# Designing a minibinder against a YbjN domain protein

The target is a YbjN domain-containing protein from Pseudomonadota, and the sequence here may be a single domain of it. The site combines a tryptophan-bearing loop with a neighbouring helical surface, where aromatic side chains are flanked by charged ones.

Target sequence: MTNLASEDPVAALHNPLDLLEQLVAEQDWAYDRISDDEVSAVVPGSWCEYQLRFFWREEESVLQVACAFDMRVPDAKRGVIYETLGLINERMWMGHFELWSEDGTVLFRHASFLDEDVSGMSLNHAELLIQCAISECERLYPVFQFVLWAGKKPGEALESALLETAGEA

Starting binder, 75 residues: SEATKRRQARVILEFMRFVKELAKESGKPAEFMLFIKRKELSASVDPDGNVINVEMDPELREVYDAALAQFEAEQ

Modelled complex:
Amino acid sequence: MTNLASEDPVAALHNPLDLLEQLVAEQDWAYDRISDDEVSAVVPGSWCEYQLRFFWREEESVLQVACAFDMRVPDAKRGVIYETLGLINERMWMGHFELWSEDGTVLFRHASFLDEDVSGMSLNHAELLIQCAISECERLYPVFQFVLWAGKKPGEALESALLETAGEA
Amino acid sequence: SEATKRRQARVILEFMRFVKELAKESGKPAEFMLFIKRKELSASVDPDGNVINVEMDPELREVYDAALAQFEAEQ
């Protein structure tokens, strides 16, 4: 008559993806808990449906967020996009934008260590990660459109986008 | 939301402003396109600031009209 006793609640670090999955589900976004190590969601945004993904590397206690655009950068435009990325990234406080050379996808990415002495990710931390990833994508997506489809120089495109957001936030 | 629509309209307006400058430099209309939620808008702006050859997904009409109104007011 031996029960499986509940484990001591402080015995191990909780998987942060459990909380992130809960928050994503509460938004009514289409999502998938792909594995213990990955959650994926489709986020309706102003410019596109973003592909929001979280990756958990338990051994290193590293959580990574990635938030991808729906665009594919043509090979001929890769050079100007690398310049655009350089200018964008020097101004970012958290995370960065990158171009995946294999398929031309542009995405926001950020990684952080979780504290070993905490029994899980805080609600505030999880909410900020989701909010930051989406907000940065909303803010900077137009810069890439200006460069790709209007032929604006990267510095001009970034300057225009930043001026517009200053009046709204 | 209304804030989203204002952001979208402002971006369309910036495209119009920019390609007007290109048209003035070349002496002929300049074209742009952009995508919002996979819905396409394309148009040209001539050197005098007239927006021509407009093709758009109907869902973009409201934000396009807002951008155009502002663009014309600036002429």

Nothing here is measured at the bench: all structures and outcomes are computational predictions.

The binder's first helix runs from target loop residues Ser46 and Trp47 across to target Phe146 and Ala150, while its first strand lies beside target Gln145 and Trp149. Each mutant is made from, and compared with, the best design so far, called the incumbent. All replacements are in the binder.

## The binder's helix face and adjoining strand

E14D+F15Y+L22E is predicted to destabilize the complex. In the incumbent's helix, Glu14 and Phe15 both rest against target Phe146, Phe15 also reaches target Gln145 and Ala150, and Leu22 only grazes that alanine. The mutant cannot be placed reliably on the target, so no single replacement can be blamed.

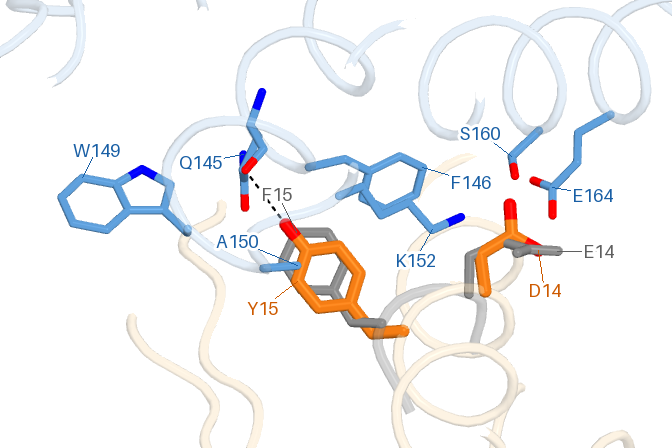
F15Y and E14D near target Gln145, Phe146 and Glu164, with old side chains gray, new ones orange and target residues blue. Here and below, any dashes link polar atoms that lie close in one sampled model; the text follows the consensus of the predictions, so the two can differ.

R10K+L34Y+I36M is also expected to destabilize it. Binder Arg10, on the helix, forms a salt bridge with target Glu168, whereas binder strand residues Leu34 and Ile36 hardly meet the target. Lysine keeps the charge, but with the new binding geometry uncertain, so is the fate of the bridge.

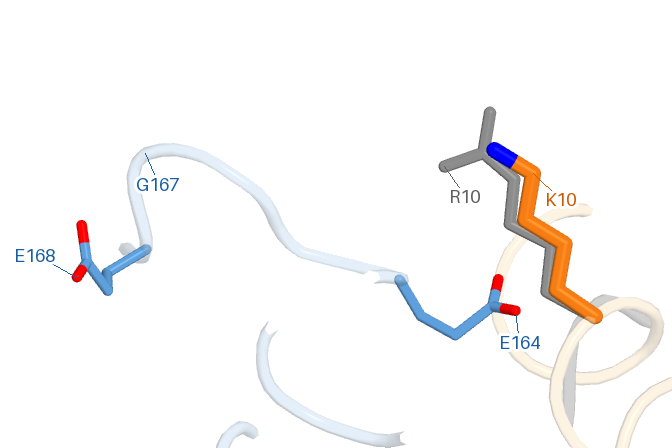
R10K beside target Glu164 and Glu168.

For F18N alone, the prediction is a destabilized complex. Binder Phe18 extends from the helix onto target Ala150 and Lys152. Asparagine's contacts are unresolved, but a short polar amide is probably a poor substitute for a ring covering a methyl group and a lysine's hydrocarbon stem.

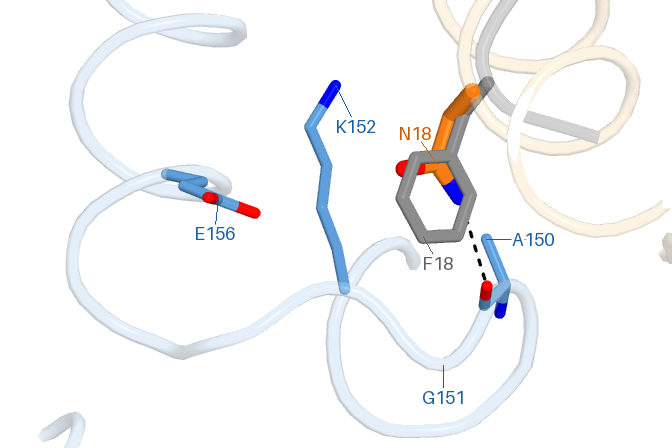
F18N with target Ala150, Gly151 and Lys152.

Combining R6N+F15Y+F35D destabilizes the modelled complex. Binder Arg6 has no consistent partner, but binder Phe35 leans on target Trp149 and makes a backbone hydrogen bond to target Gln145. Trading that ring for a carboxylate could be costly, although no dependable arrangement emerges and the added hydroxyl at binder position 15 may contribute.

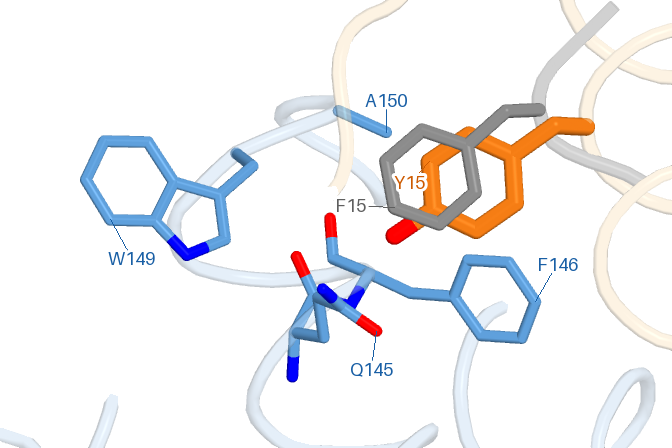
F15Y among target Gln145, Phe146, Trp149 and Ala150.

Destabilization is likewise predicted for F15I+F18Q. Both binder rings originally touch target Ala150, so replacing them together plausibly uncovers this nonpolar patch. Where the new side chains would sit is unclear.

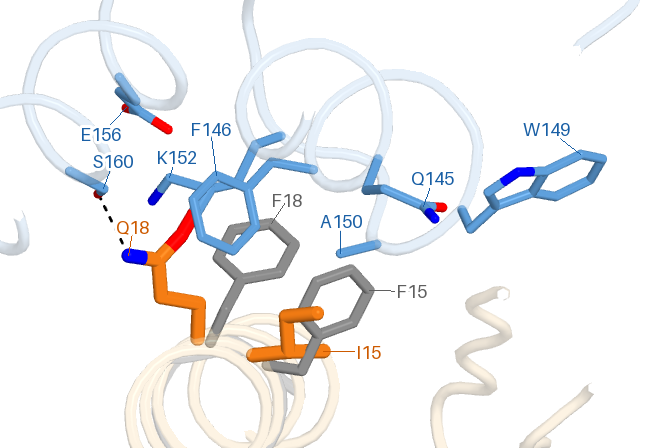
F15I and F18Q facing target Phe146, Ala150 and Lys152.

R10N+V11Y+E14H is computed to destabilize the complex and yields no trustworthy placement. Binder Val11 nestles against target Trp47 and Pro142, where tyrosine may be too bulky. The Arg10 and Glu14 charges also leave the binder helix, so the cause stays open.

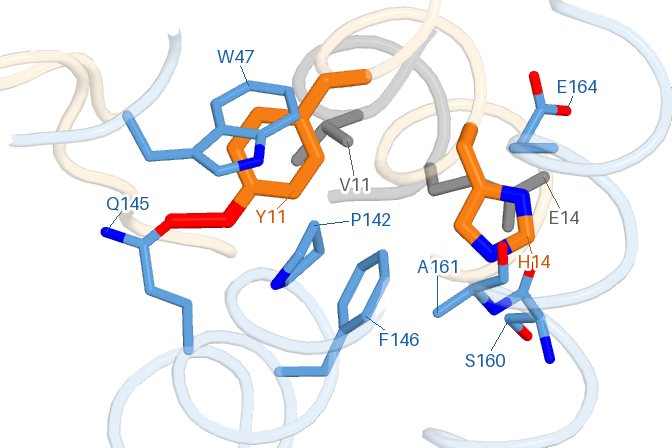
V11Y and E14H near target Trp47, Pro142, Phe146 and Glu164.

With V11T+F35A+R38Y, the complex is again predicted to be destabilized. Threonine brings a hydroxyl to valine's nonpolar spot, and alanine removes the ring that meets target Trp149. Binder loop residue Arg38 only brushes target Asp70. Lost hydrophobic contact is a reasonable guess, without a reliable structure to confirm it.

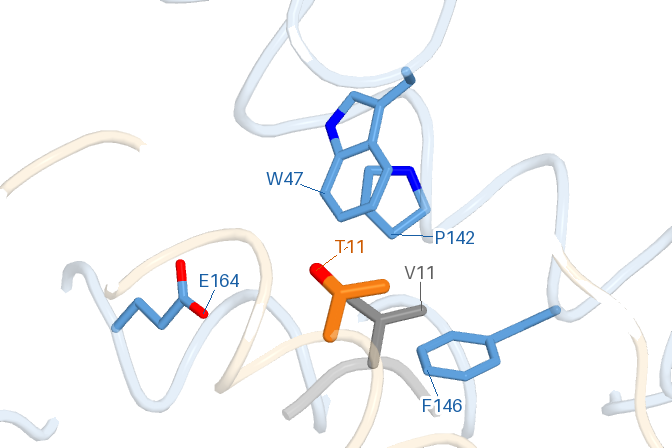
V11T next to target Trp47, Pro142 and Phe146.

## Around the target's Trp47 loop

K37E is predicted to destabilize the complex. Binder Lys37, in the loop after the strand, shares a backbone-to-backbone hydrogen bond with target Trp47. Glutamate could keep that bond in principle, but its charge may be unwelcome near target Glu49 and Asp70. The mutant's position is too uncertain to tell.

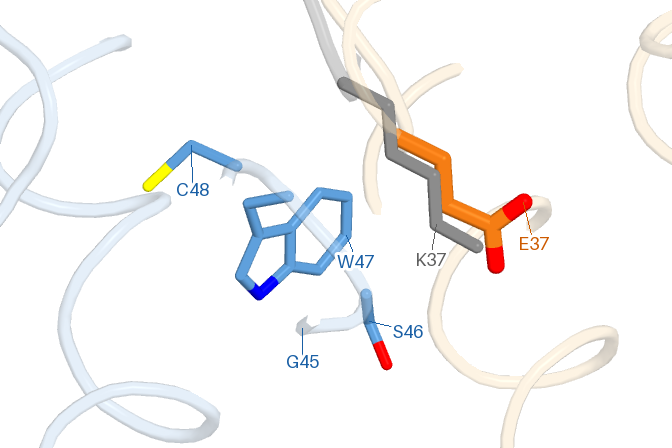
K37E alongside target Gly45, Ser46, Trp47 and Cys48.

Near the start of the helix, T4L destabilizes the computed complex. Binder Thr4 sits against target Ser46, and the leucine version finds no well-defined fit. That one original contact does not explain the result.

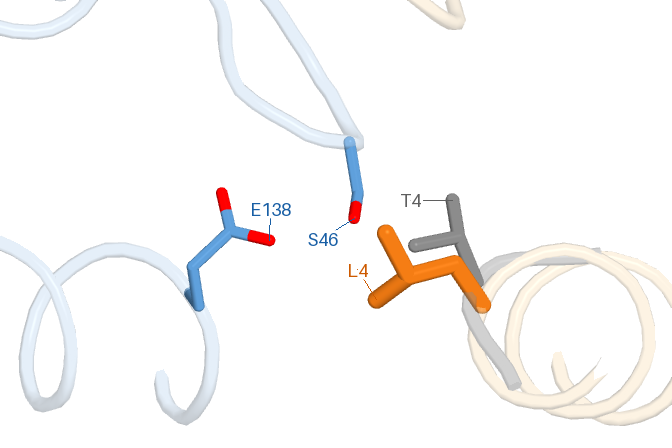
T4L with target Ser46 and Glu138.

R7Q is expected to destabilize the complex too, leaving the starting design as the incumbent. Binder Arg7, on the helix, only skims target Trp47 and Glu138. Glutamine's contacts cannot be assigned, but losing a positive charge near that glutamate may matter.

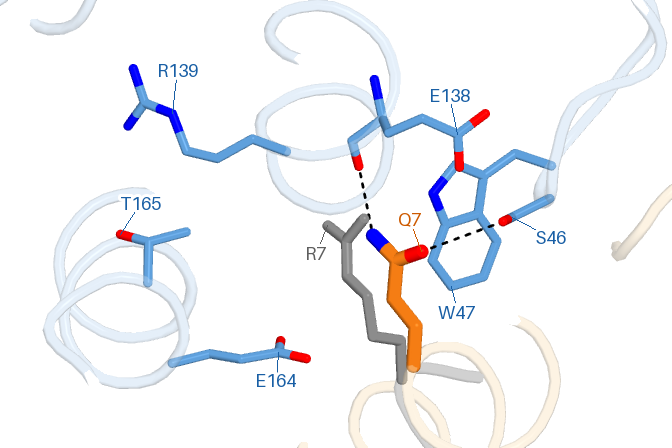
R7Q near target Ser46, Trp47 and Glu138.

F15M+M33Q+K37Y is predicted to stabilize the complex greatly, and all three replacements enter the incumbent. Binder Tyr37 keeps the main-chain bond to target Trp47, adds hydrogen bonds to the backbone of target Gly45 and Cys48, and lies against those residues and Glu49. Tyrosine suits such a loop because it offers both a flat surface and a hydroxyl.

Binder Gln33 still touches target Trp149 and gains a backbone-to-backbone bond with it, while binder Phe32 now meets target Ala150. Binder Met15 holds target Gln145 and Phe146 but gives up Ala150. Tyr37 shows the richest new interactions, though its share of the gain cannot be separated from the others.

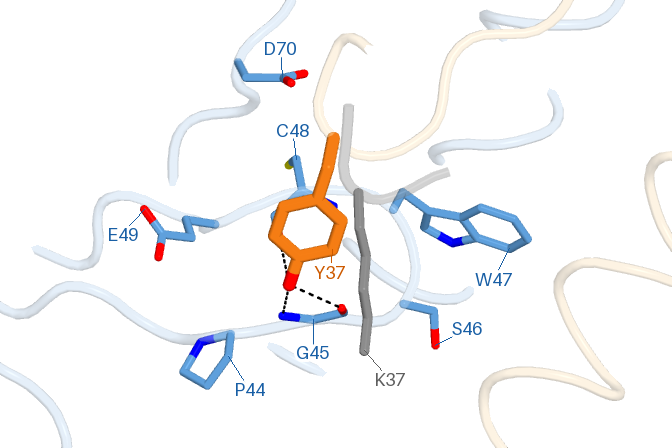
K37Y with target Gly45, Trp47, Cys48 and Glu49.

## The edge at target Ala150 and Lys152

On this incumbent, F18S is computed to destabilize the complex. Binder Phe18 spans target Ala150, Gly151 and Lys152, whereas serine reaches only the lysine. This edge seems to need a larger side chain.

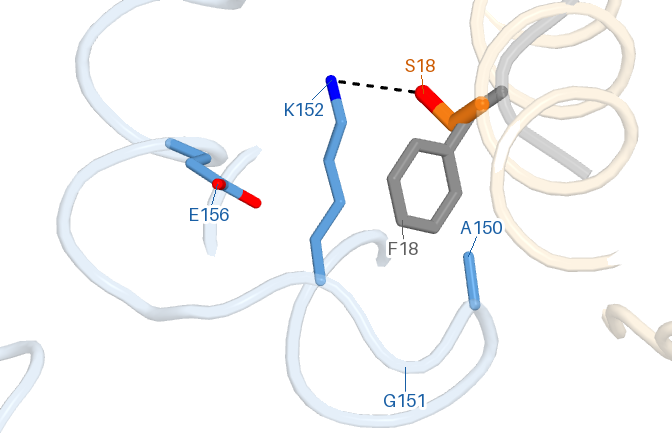
F18S opposite target Ala150, Gly151 and Lys152.

T4I+F18N strongly destabilizes the predicted complex. Binder Ile4 touches target Ser46 as threonine does. Binder Asn18 retains target Lys152 and hydrogen-bonds to the backbone of target Ala150, but loses the ring's broader coverage. The new bond apparently fails to compensate, although Ile4 may share responsibility.

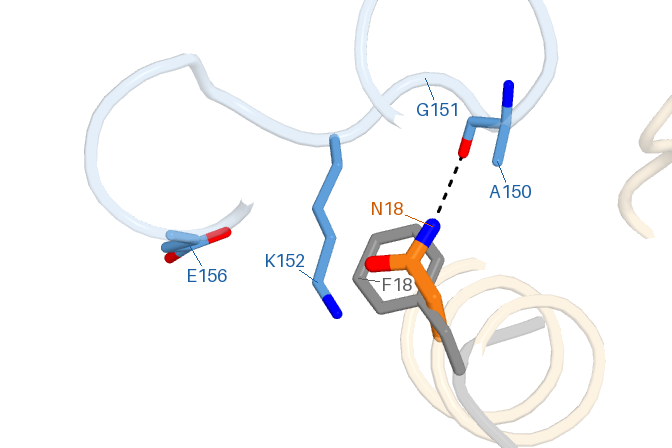
F18N beside target Ala150, Lys152 and Glu156.

## Across target Trp47 and Phe146

R7K is predicted to stabilize the complex and is carried forward. In the incumbent, binder Arg7 now contacts target Trp47, forms a salt bridge with Glu138 and hydrogen-bonds to Ser46. Lysine keeps the first two interactions and drops the third. Together with R7Q, this suggests that positive charge is useful here, but the contacts do not reveal why lysine does better.

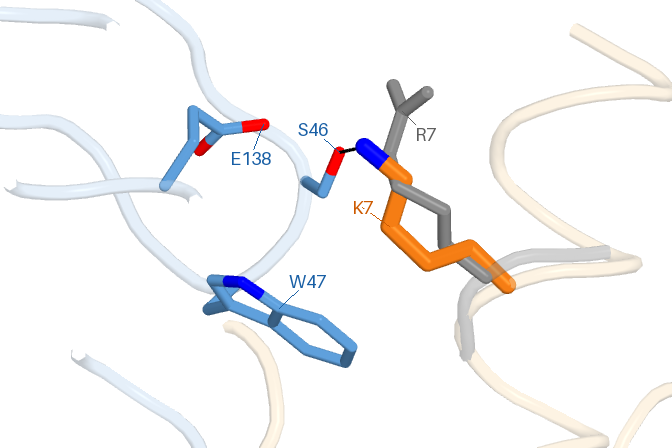
R7K among target Ser46, Trp47 and Glu138.

V11L+E14D further stabilizes the modelled complex and becomes the incumbent. Binder Leu11 keeps target Trp47 and Pro142 and also reaches Phe146, plausibly filling the nonpolar space better. Binder Asp14, like the glutamate before it, touches target Phe146 and remains near the like charge of target Glu164.

Elsewhere, binder Lys7 and Phe18 gain contact with target Ser46 and Phe146 respectively, and binder Phe35 adds a backbone hydrogen bond to target Tyr141. Binder Arg10 loses a salt bridge to target Glu164. Neither replacement is tested alone, so the credit belongs to the pair.

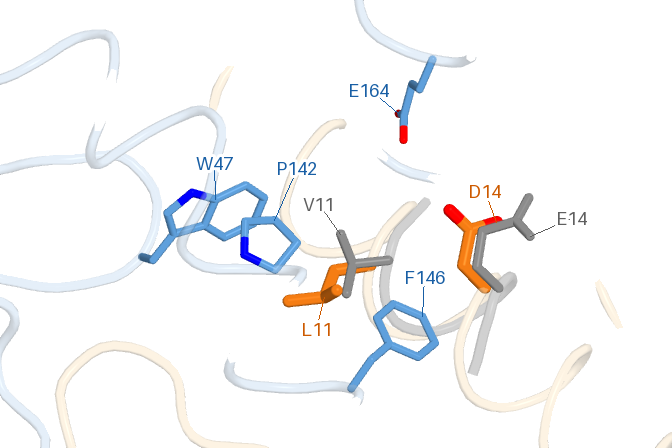
V11L and E14D facing target Trp47, Pro142, Phe146 and Glu164.

I36V leaves predicted stability essentially unchanged, and isoleucine stays. Either side chain touches target Trp47 from the binder strand, so the extra carbon appears to add little.

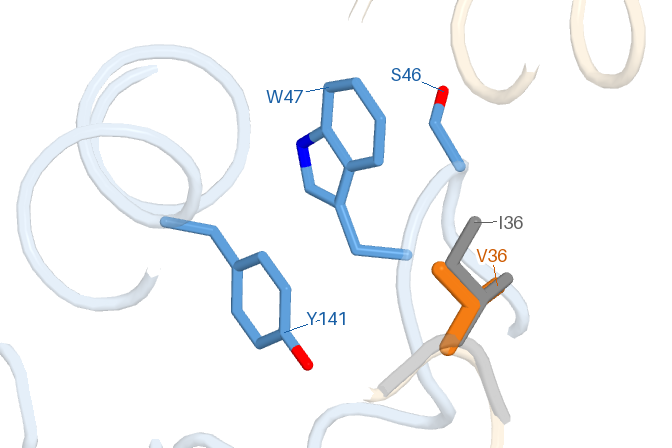
I36V near target Ser46, Trp47 and Tyr141.

D14Y+Y37V is expected to destabilize the complex severely, with no credible bound arrangement. Valine has neither the ring nor the hydroxyl that binder Tyr37 presents to the target loop. That is a likely cause, but a bulky residue at binder position 14, beside target Phe146, could also interfere.

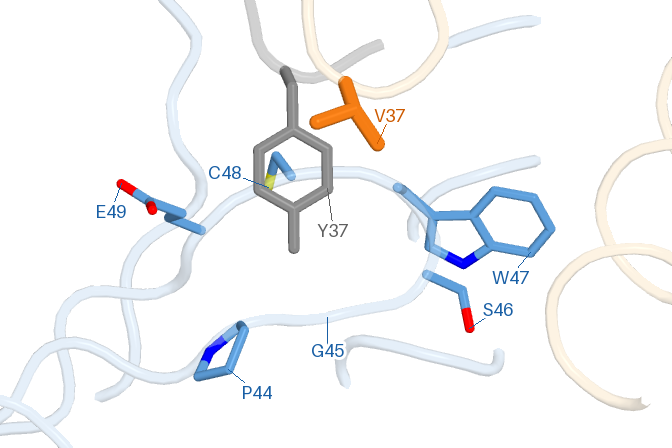
Y37V alongside target Gly45, Trp47, Cys48 and Glu49.

For T4I+F18Y, computed stability is about the same, so the incumbent stands. Binder Ile4 still meets target Ser46, and binder Tyr18 preserves the contacts with target Phe146, Ala150 and Lys152. This points to asparagine as the main liability in T4I+F18N, although the backgrounds differ.

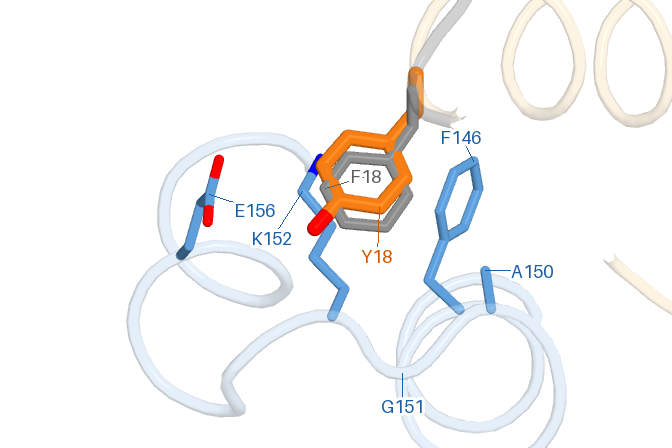
F18Y with target Phe146, Ala150 and Lys152.

## The whole interface

The best design carries R7K+V11L+E14D+F15M+M33Q+K37Y. Together these replacements are predicted to stabilize the complex greatly relative to the start, with a confidently modelled interface.

Final sequence: SEATKRKQARLILDMMRFVKELAKESGKPAEFQLFIYRKELSASVDPDGNVINVEMDPELREVYDAALAQFEAEQ

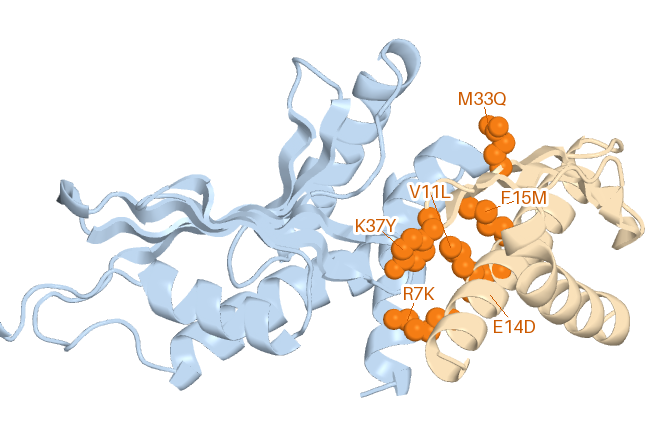
The whole final complex, with the target pale blue, the binder pale orange and side chains that differ from the start as orange spheres.

At the target's Trp47 loop, the predictions favor designs with tyrosine at binder position 37, combining surface contact with hydrogen bonds to the target backbone. Binder Gln8 bonds to the backbone of target Ser46, and salt bridges link binder Lys7 to target Glu138 and binder Arg38 to target Asp70.

On the target's helical surface, they favor nonpolar side chains such as binder Leu11 and Met15, plus phenylalanine or tyrosine at position 18. Binder Gln33 and Phe35 add backbone hydrogen bonds and cover target Trp149. The favored residues at binder positions 11, 14, 15, 33 and 37 arrive in groups, so their individual worth is less certain.

In the binder, the predictions argue against small polar residues at 18, glutamine at 7, glutamate at 37 and, at least in the starting design, leucine at 4. More tentatively, they discourage removing the rings at 35 and 37.